Side-chain replacements in a nanobody designed against an Andrewesvirinae head-tail adaptor protein

The starting design is a nanobody that sits mainly against strands of its target, the head-tail adaptor protein from Andrewesvirinae.

Target sequence: MTQSGLLDRRIELGNIKWVTDDEGFQQQVFVPFAKPWAQIKNSEEPVEINDGKETVTVERVTFKIYYREGITKAMLVRYNKKEYQINGIFNPNFRNEYLILTASTENSRGNIASTGDQNG

Starting nanobody: EVQLVESGGGLVKPGGSLRLSCAASGYVFGFLLMAWFRQAPGKEREFVSAIGGNGGTSYADSVKGRFTISRDNAKNSLYLQMNSLRAEDTAVYYCAASRLLFSLTRNEKMDYWGQGTLVTVSS

Here is the predicted structure of the unmutated complex.
Amino acid sequence: MTQSGLLDRRIELGNIKWVTDDEGFQQQVFVPFAKPWAQIKNSEEPVEINDGKETVTVERVTFKIYYREGITKAMLVRYNKKEYQINGIFNPNFRNEYLILTASTENSRGNIASTGDQNG
Amino acid sequence: EVQLVESGGGLVKPGGSLRLSCAASGYVFGFLLMAWFRQAPGKEREFVSAIGGNGGTSYADSVKGRFTISRDNAKNSLYLQMNSLRAEDTAVYYCAASRLLFSLTRNEKMDYWGQGTLVTVSS
């Protein structure tokens, strides 16, 4: 059982796989692995791009979940219509109670065109 | 704007090796899908290899086992180690990047391109 309301958001973990479509083109698809409950803490920082002519916001997120095996940094987290790249996986004091996933995304990325179910 | 600058091209004999580099700037590098394409004289530009921000890789069948793509996010750099080179590998090699997940077998799906670096494999 997880600790009380600290793990109160549902997230989805999955792999990105390269697949060949019917026309021979390679695409990335999300393949679900697990849907754990998580405590979420986030922060934002602005990053200038295009030689200072454009600013994007990087969202950095910590997902605290109940310990489980099989999670890798090659996976993504989906939450609130966003995909987050995992930057680190931490097992506090090696106790196998929780995992802390540090992750990030560009805040403006929302549902991107690569989801396959978005047409416009 | 994302700027991509390739280097490491040159003349090499069949069976030889080269390592291409691509320096990226102007965006958060870890969020870029990075790829190598190549264009031989008189031919369409073709996909060579790609690597996602999380390190997942894909290769064209013609280079699998001989080429290795890698990235160093701390150095904002993409690499292509090319081994066992053949005459048919002669081409201009392009570094490319995208902020979106796309089919990578078509160049119109990549948002940003470098200038290219020439690789000649010849006796």

Numbering is sequential along each chain and follows no antibody scheme. The binder's CDR1 loop lies across target Val56, Val58, Gln85 and Glu106, CDR2 meets target Trp18 and Ala74, and CDR3 reaches target Phe25 and Glu106. All structures and effects here are computed rather than measured, each effect resting on how a predicted interface is rated. Every mutant is compared with the baseline, the best design so far, and all replacements are in the binder.

1. What does Arg99Met in CDR3 do? Result: It is predicted to diminish binding. Arg99 forms a salt bridge with target Glu106, which neutral methionine cannot do. That loss is a plausible cause, although the mutant cannot be placed reliably on the target.

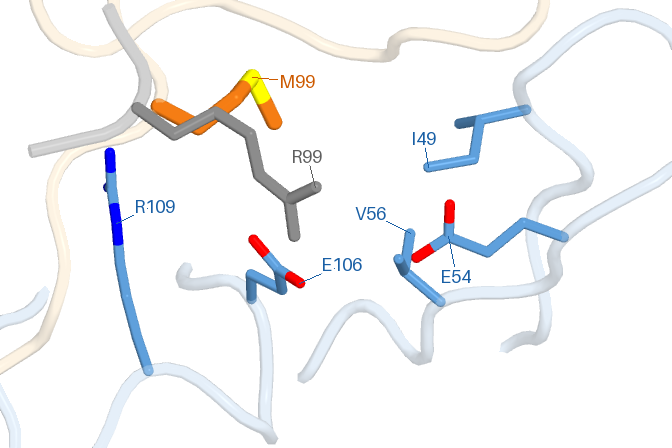
Arg99Met overlaid on the earlier pose, with the old side chain gray, the new one orange, and target residues including Glu54 and Glu106 blue. In every panel, a dashed line is a polar contact in that particular model; only those that persist from model to model count as bonds in the text.

2. How does Leu33Lys in CDR1 fare? Result: Predicted affinity decreases. Leu33 rests against target Trp18, and a long, charged side chain may be costly to bury there. The mutant's pose is too uncertain to confirm this.

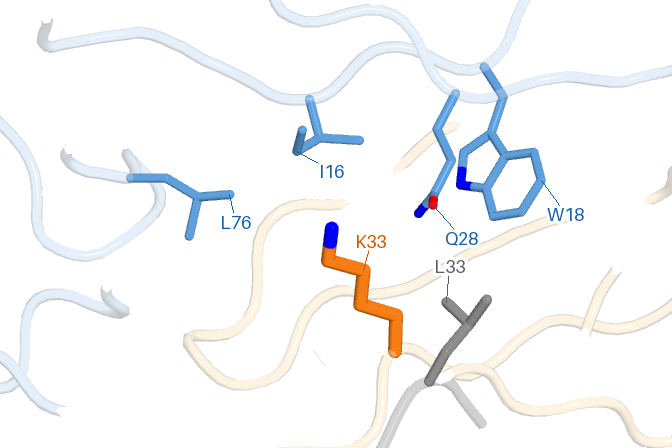
Leu33Lys with target Ile16, Trp18, Gln28 and Leu76.

3. What follows from Gly53Val+Thr105Ile, in CDR2 and CDR3? Result: The pair is predicted to boost binding greatly and becomes the baseline. Val53 packs against target Gln85, which glycine only grazes. Thr105 has no steady partner, whereas the more hydrophobic Ile105 lies against target Trp18 and Gln26 and shares a backbone hydrogen bond with the latter. The pose also shifts, adding contacts with target Ile16, Trp18 and Glu54. Fuller packing probably helps, but neither replacement can be credited alone.

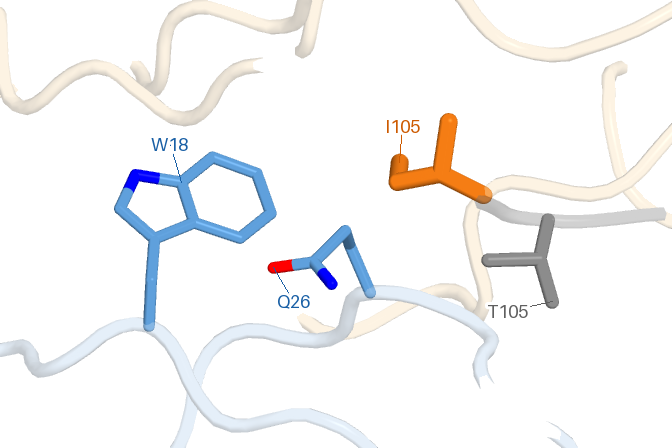
Thr105Ile with target Trp18 and Gln26, the old binder overlaid on the new pose.

4. What is the effect of Ser58Trp in CDR2? Result: It is expected to hurt. Ser58 touches target Trp18 and hydrogen-bonds to target Gln26. Tryptophan contacts both but gives up the bond, suggesting that bulk is a poor substitute for the small hydroxyl.

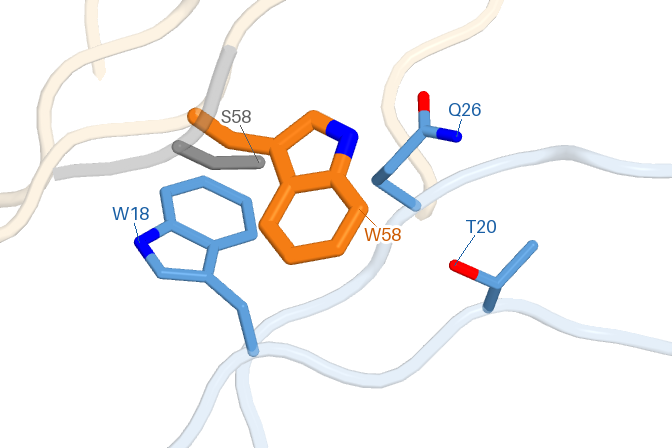
Ser58Trp with target Trp18, Thr20 and Gln26.

5. How does Tyr27Lys+Ala50Lys, in CDR1 and CDR2, compare? Result: Predicted affinity decreases sharply. In the baseline, Tyr27 packs against target Val56 and Glu106 and hydrogen-bonds to the glutamate, while Ala50 sits against target Trp18. Lysine may suit neither site, but the mutant has no dependable pose and the two effects cannot be separated.

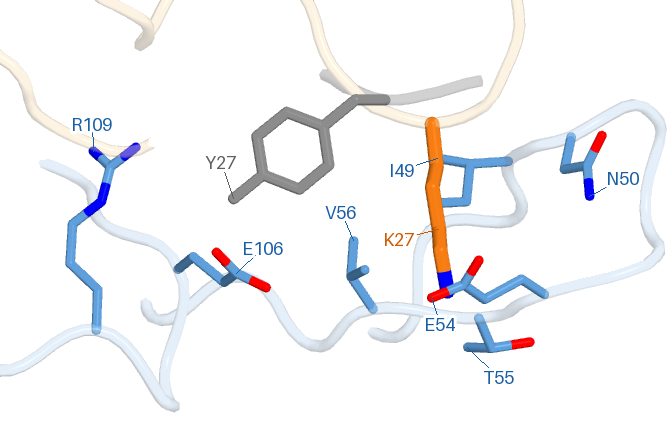
Tyr27Lys overlaid on the earlier pose, near target Ile49, Val56 and Glu106.

6. What happens with Val28Leu+Leu33Thr, both in CDR1? Result: This mutant is expected to help, and both replacements join the baseline. Leu28 brushes target Val47 and Glu106 as well as valine's neighbors, target Ile49, Val56 and Val58. The smaller Thr33 trades packing against target Trp18 for light contact with it and target Gln28. Elsewhere, binder Tyr27 gains packing against target Ile49, and binder Arg99 a salt bridge with target Glu54. The benefit may therefore be indirect, and its source within the pair is unresolved.

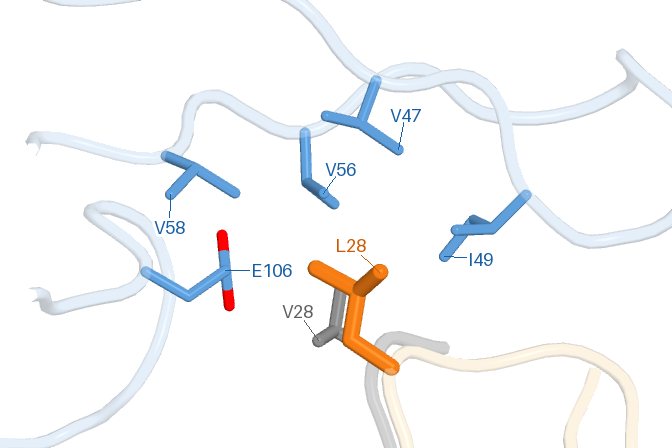
Val28Leu with target Val47, Ile49, Val56, Val58 and Glu106.

7. What does Phe102Arg+Arg106Val in CDR3 do? Result: It is predicted to diminish binding greatly. Phe102 nestles among target Gln28, Val29, Phe30, Glu83 and Ile112, while arginine only skims the last two. Val106 exchanges a salt bridge with target Glu23 and packing against target Phe25 for contacts with target Trp18 and Gln26, and binder Ile105 loses its packing against that tryptophan. Removing the aromatic ring may contribute, though it is not tested alone.

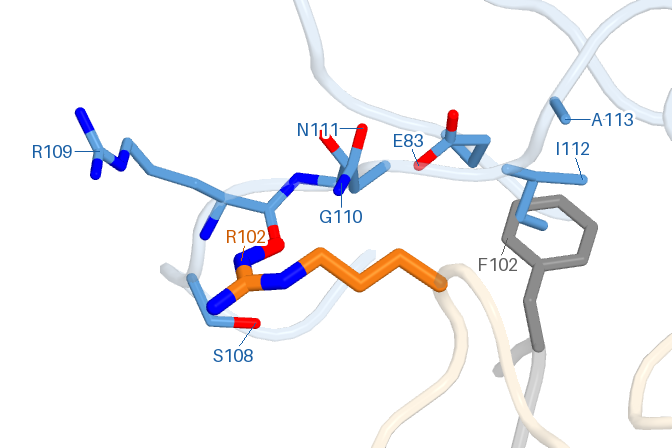
Phe102Arg near target Glu83, Arg109 and Ile112.

8. How does Gly52Arg+Ser103Asn, in CDR2 and CDR3, fare? Result: The pair is expected to hurt badly. Gly52 lies lightly against target Trp18 and Gln28, and Ser103 makes only glancing contacts, including target Gln27. Arginine might crowd the space that glycine leaves, but without a reliable pose the contacts do not establish a cause.

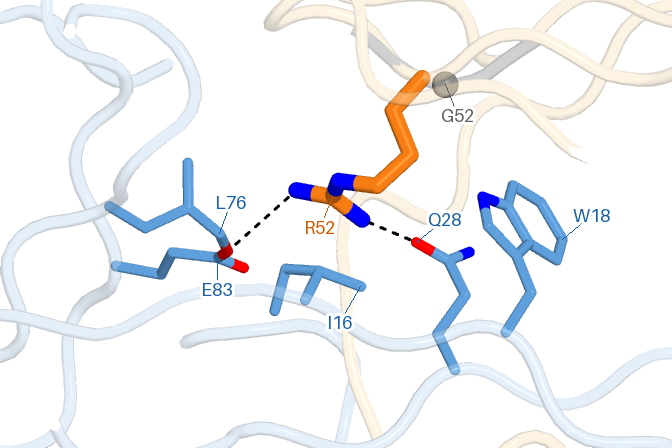
Gly52Arg near target Ile16, Trp18 and Gln28.

9. What comes of Arg106Tyr in CDR3? Result: Predicted affinity is about unchanged, and the baseline keeps arginine. Tyrosine retains the packing against target Phe25 but loses the salt bridge with target Glu23. That bridge seems dispensable, or else the aromatic ring compensates for it.

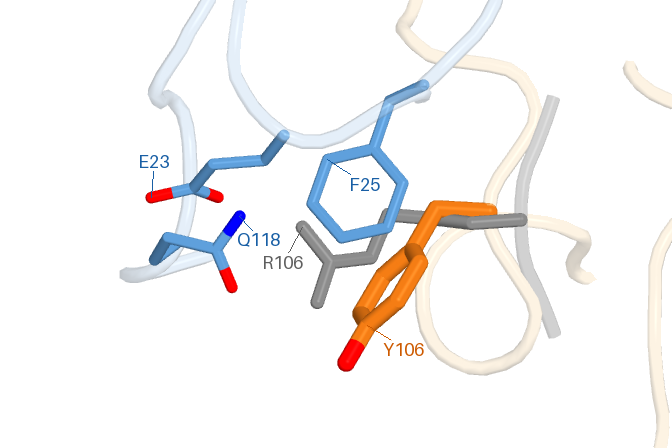
Arg106Tyr with target Glu23, Phe25 and Gln118.

10. What is the effect of Tyr27His+Arg99Trp, in CDR1 and CDR3? Result: Predicted affinity decreases steeply. Tyr27 packs against target Ile49 and Glu106 and hydrogen-bonds to the latter, whereas the shorter histidine meets target Val47 and the backbone of target Glu48. Trp99 lies against target Glu106 and Arg109 but cannot reproduce arginine's salt bridge with target Glu54. Losing polar bonds to both glutamates may outweigh the new contacts.

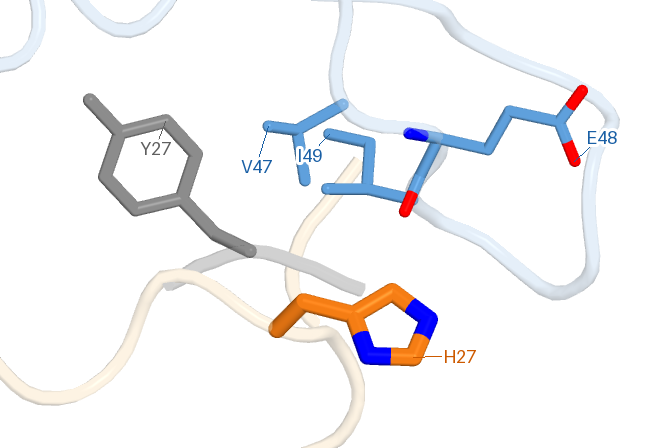
Tyr27His with target Val47, Glu48 and Ile49, the old binder overlaid on the new pose.

11. How does Leu100Arg in CDR3 compare? Result: Predicted affinity increases, and this mutant becomes the baseline. Leucine scarcely reaches target Asp117, while arginine packs against target Ile112. Its longer side chain probably supplies useful contact surface, as no salt bridge is seen for it.

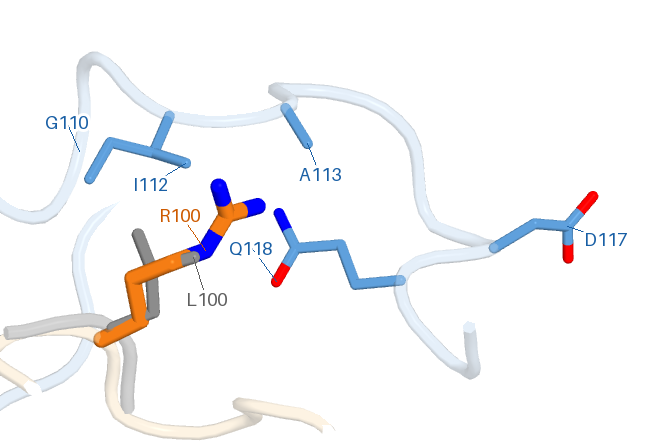
Leu100Arg near target Ile112, Ala113 and Asp117.

12. What happens with Phe31Arg in CDR1? Result: It is expected to hurt considerably. Phe31 fits against target Val58, Gln85, Ser104, Thr105, Glu106 and Arg109. Arginine hydrogen-bonds to target Gln85 but packs only against target Thr105 and Glu106. The binder also loses backbone bonds to target Asn50 and its salt bridge with target Glu54, suggesting that the ring helps seat the surrounding interface.

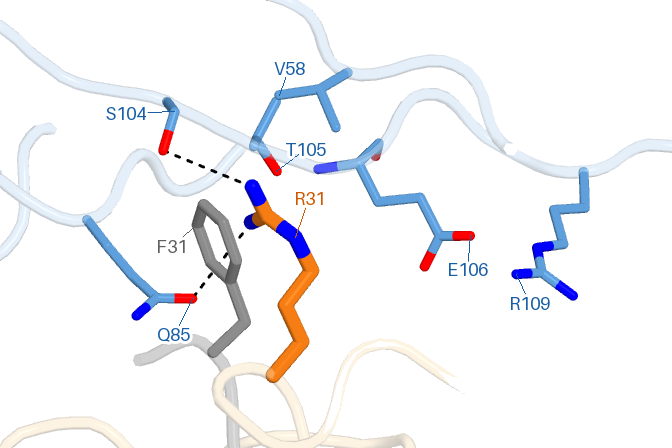
Phe31Arg near target Val58, Gln85, Thr105 and Glu106.

13. What follows from Gly52Thr+Leu104Gln, in CDR2 and CDR3? Result: Predicted binding stays about level, so neither replacement is kept. Thr52 packs against target Ile16, Trp18 and Gln28, where glycine makes little contact, although binder Asn54 loses touch with that isoleucine. Leu104 rests against target Asp21, Phe25 and Gln27; glutamine keeps the phenylalanine contact and hydrogen-bonds to target Asp21 and Glu23. Gains and losses may cancel.

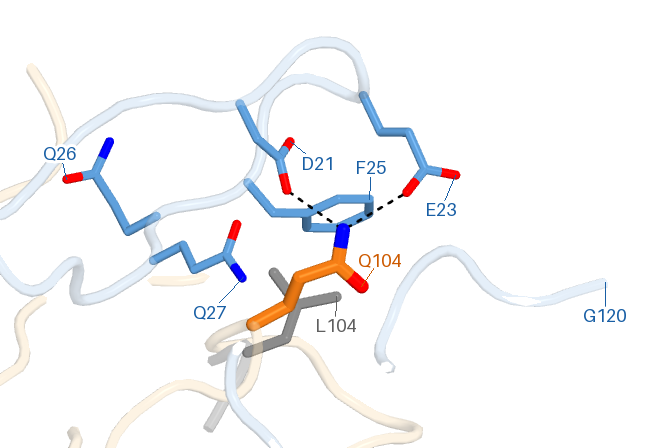
Leu104Gln near target Asp21, Glu23, Phe25 and Gln27.

14. What does Phe31Glu in CDR1 do? Result: This replacement is predicted to diminish binding severely. Glutamate forms a salt bridge with target Arg109 and a hydrogen bond to the backbone of target Glu106, but gives up the ring's packing against target Val58, Gln85, Ser104 and Thr105. As with arginine, new polar bonds seem unable to replace a broad nonpolar surface.

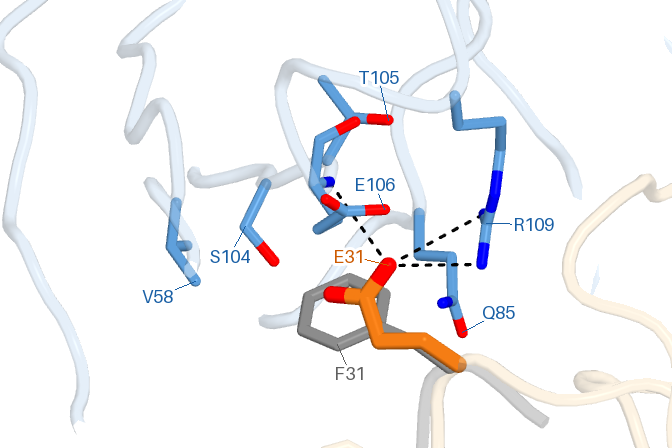
Phe31Glu near target Val58, Gln85, Glu106 and Arg109.

15. How does Leu101Glu in CDR3 fare? Result: Predicted affinity decreases. Both residues make a backbone hydrogen bond to target Gln28. Glutamate adds packing and another bond there, but abandons leucine's contacts with target Glu83 and Arg109. That loss, perhaps with repulsion from target Glu83, could explain the decline.

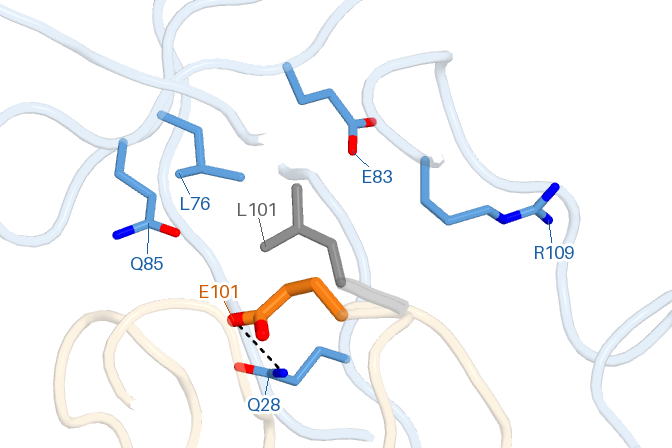
Leu101Glu near target Gln28, Glu83 and Arg109.

16. What comes of Phe31Gln+Phe102Lys, in CDR1 and CDR3? Result: The pair is expected to hurt greatly. Flexible polar side chains replace one ring beside target Val58 and Gln85 and another beside target Val29 and Phe30. No trustworthy pose emerges, but lost aromatic packing would agree with the other mutants at these positions.

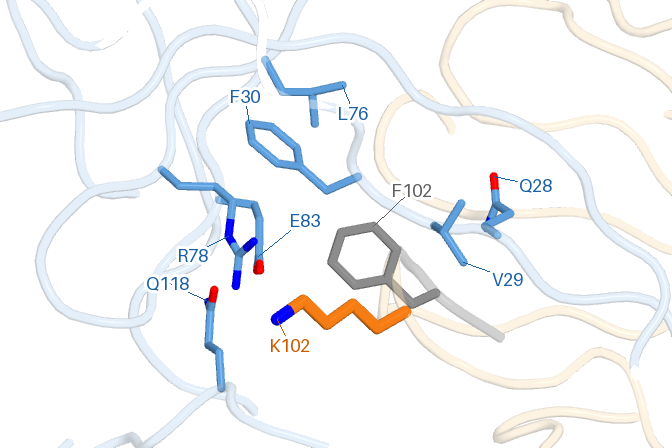
Phe102Lys near target Gln28, Val29, Phe30 and Glu83.

The best design overall is mutant 11, which carries Val28Leu+Leu33Thr+Gly53Val+Leu100Arg+Thr105Ile. Its predicted binding is far better than that of the start, and its interface is modelled with confidence.

Final nanobody: EVQLVESGGGLVKPGGSLRLSCAASGYLFGFLTMAWFRQAPGKEREFVSAIGVNGGTSYADSVKGRFTISRDNAKNSLYLQMNSLRAEDTAVYYCAASRRLFSLIRNEKMDYWGQGTLVTVSS

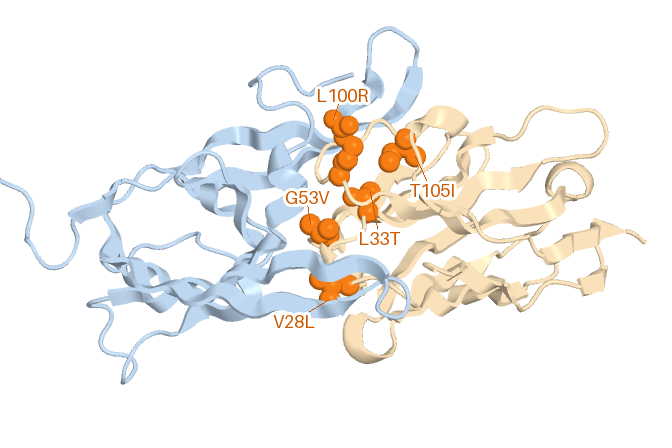
The whole final complex, with the target pale blue, the binder pale orange, and side chains that differ from the start as orange spheres.

Against this target, the predictions favor broad nonpolar packing supported by well-placed polar bonds. Binder Phe31 covers the patch around target Val58 and Gln85, and binder Leu101 rests against target Glu83 and Arg109. Paired replacements also support aromatic Tyr27 and Phe102 in the binder, along with branched hydrophobic residues at 53 and 105, facing target Gln85 and Trp18 respectively, and Leu28 together with Thr33. Arginine is favored at binder position 99, facing target Glu54 and Glu106, and at 100, reaching target Ile112. A small hydroxyl suits binder position 58, beside target Gln26.

There is some latitude in the binder for tyrosine at 106, or for Thr52 with Gln104. The predictions disfavor either charge at binder position 31, lysine at 33, tryptophan at 58, glutamate at 101 and loss of the positive charge at 99. Long basic side chains at 27, 50, 52 and 102 also look best avoided, although each appears only alongside another replacement.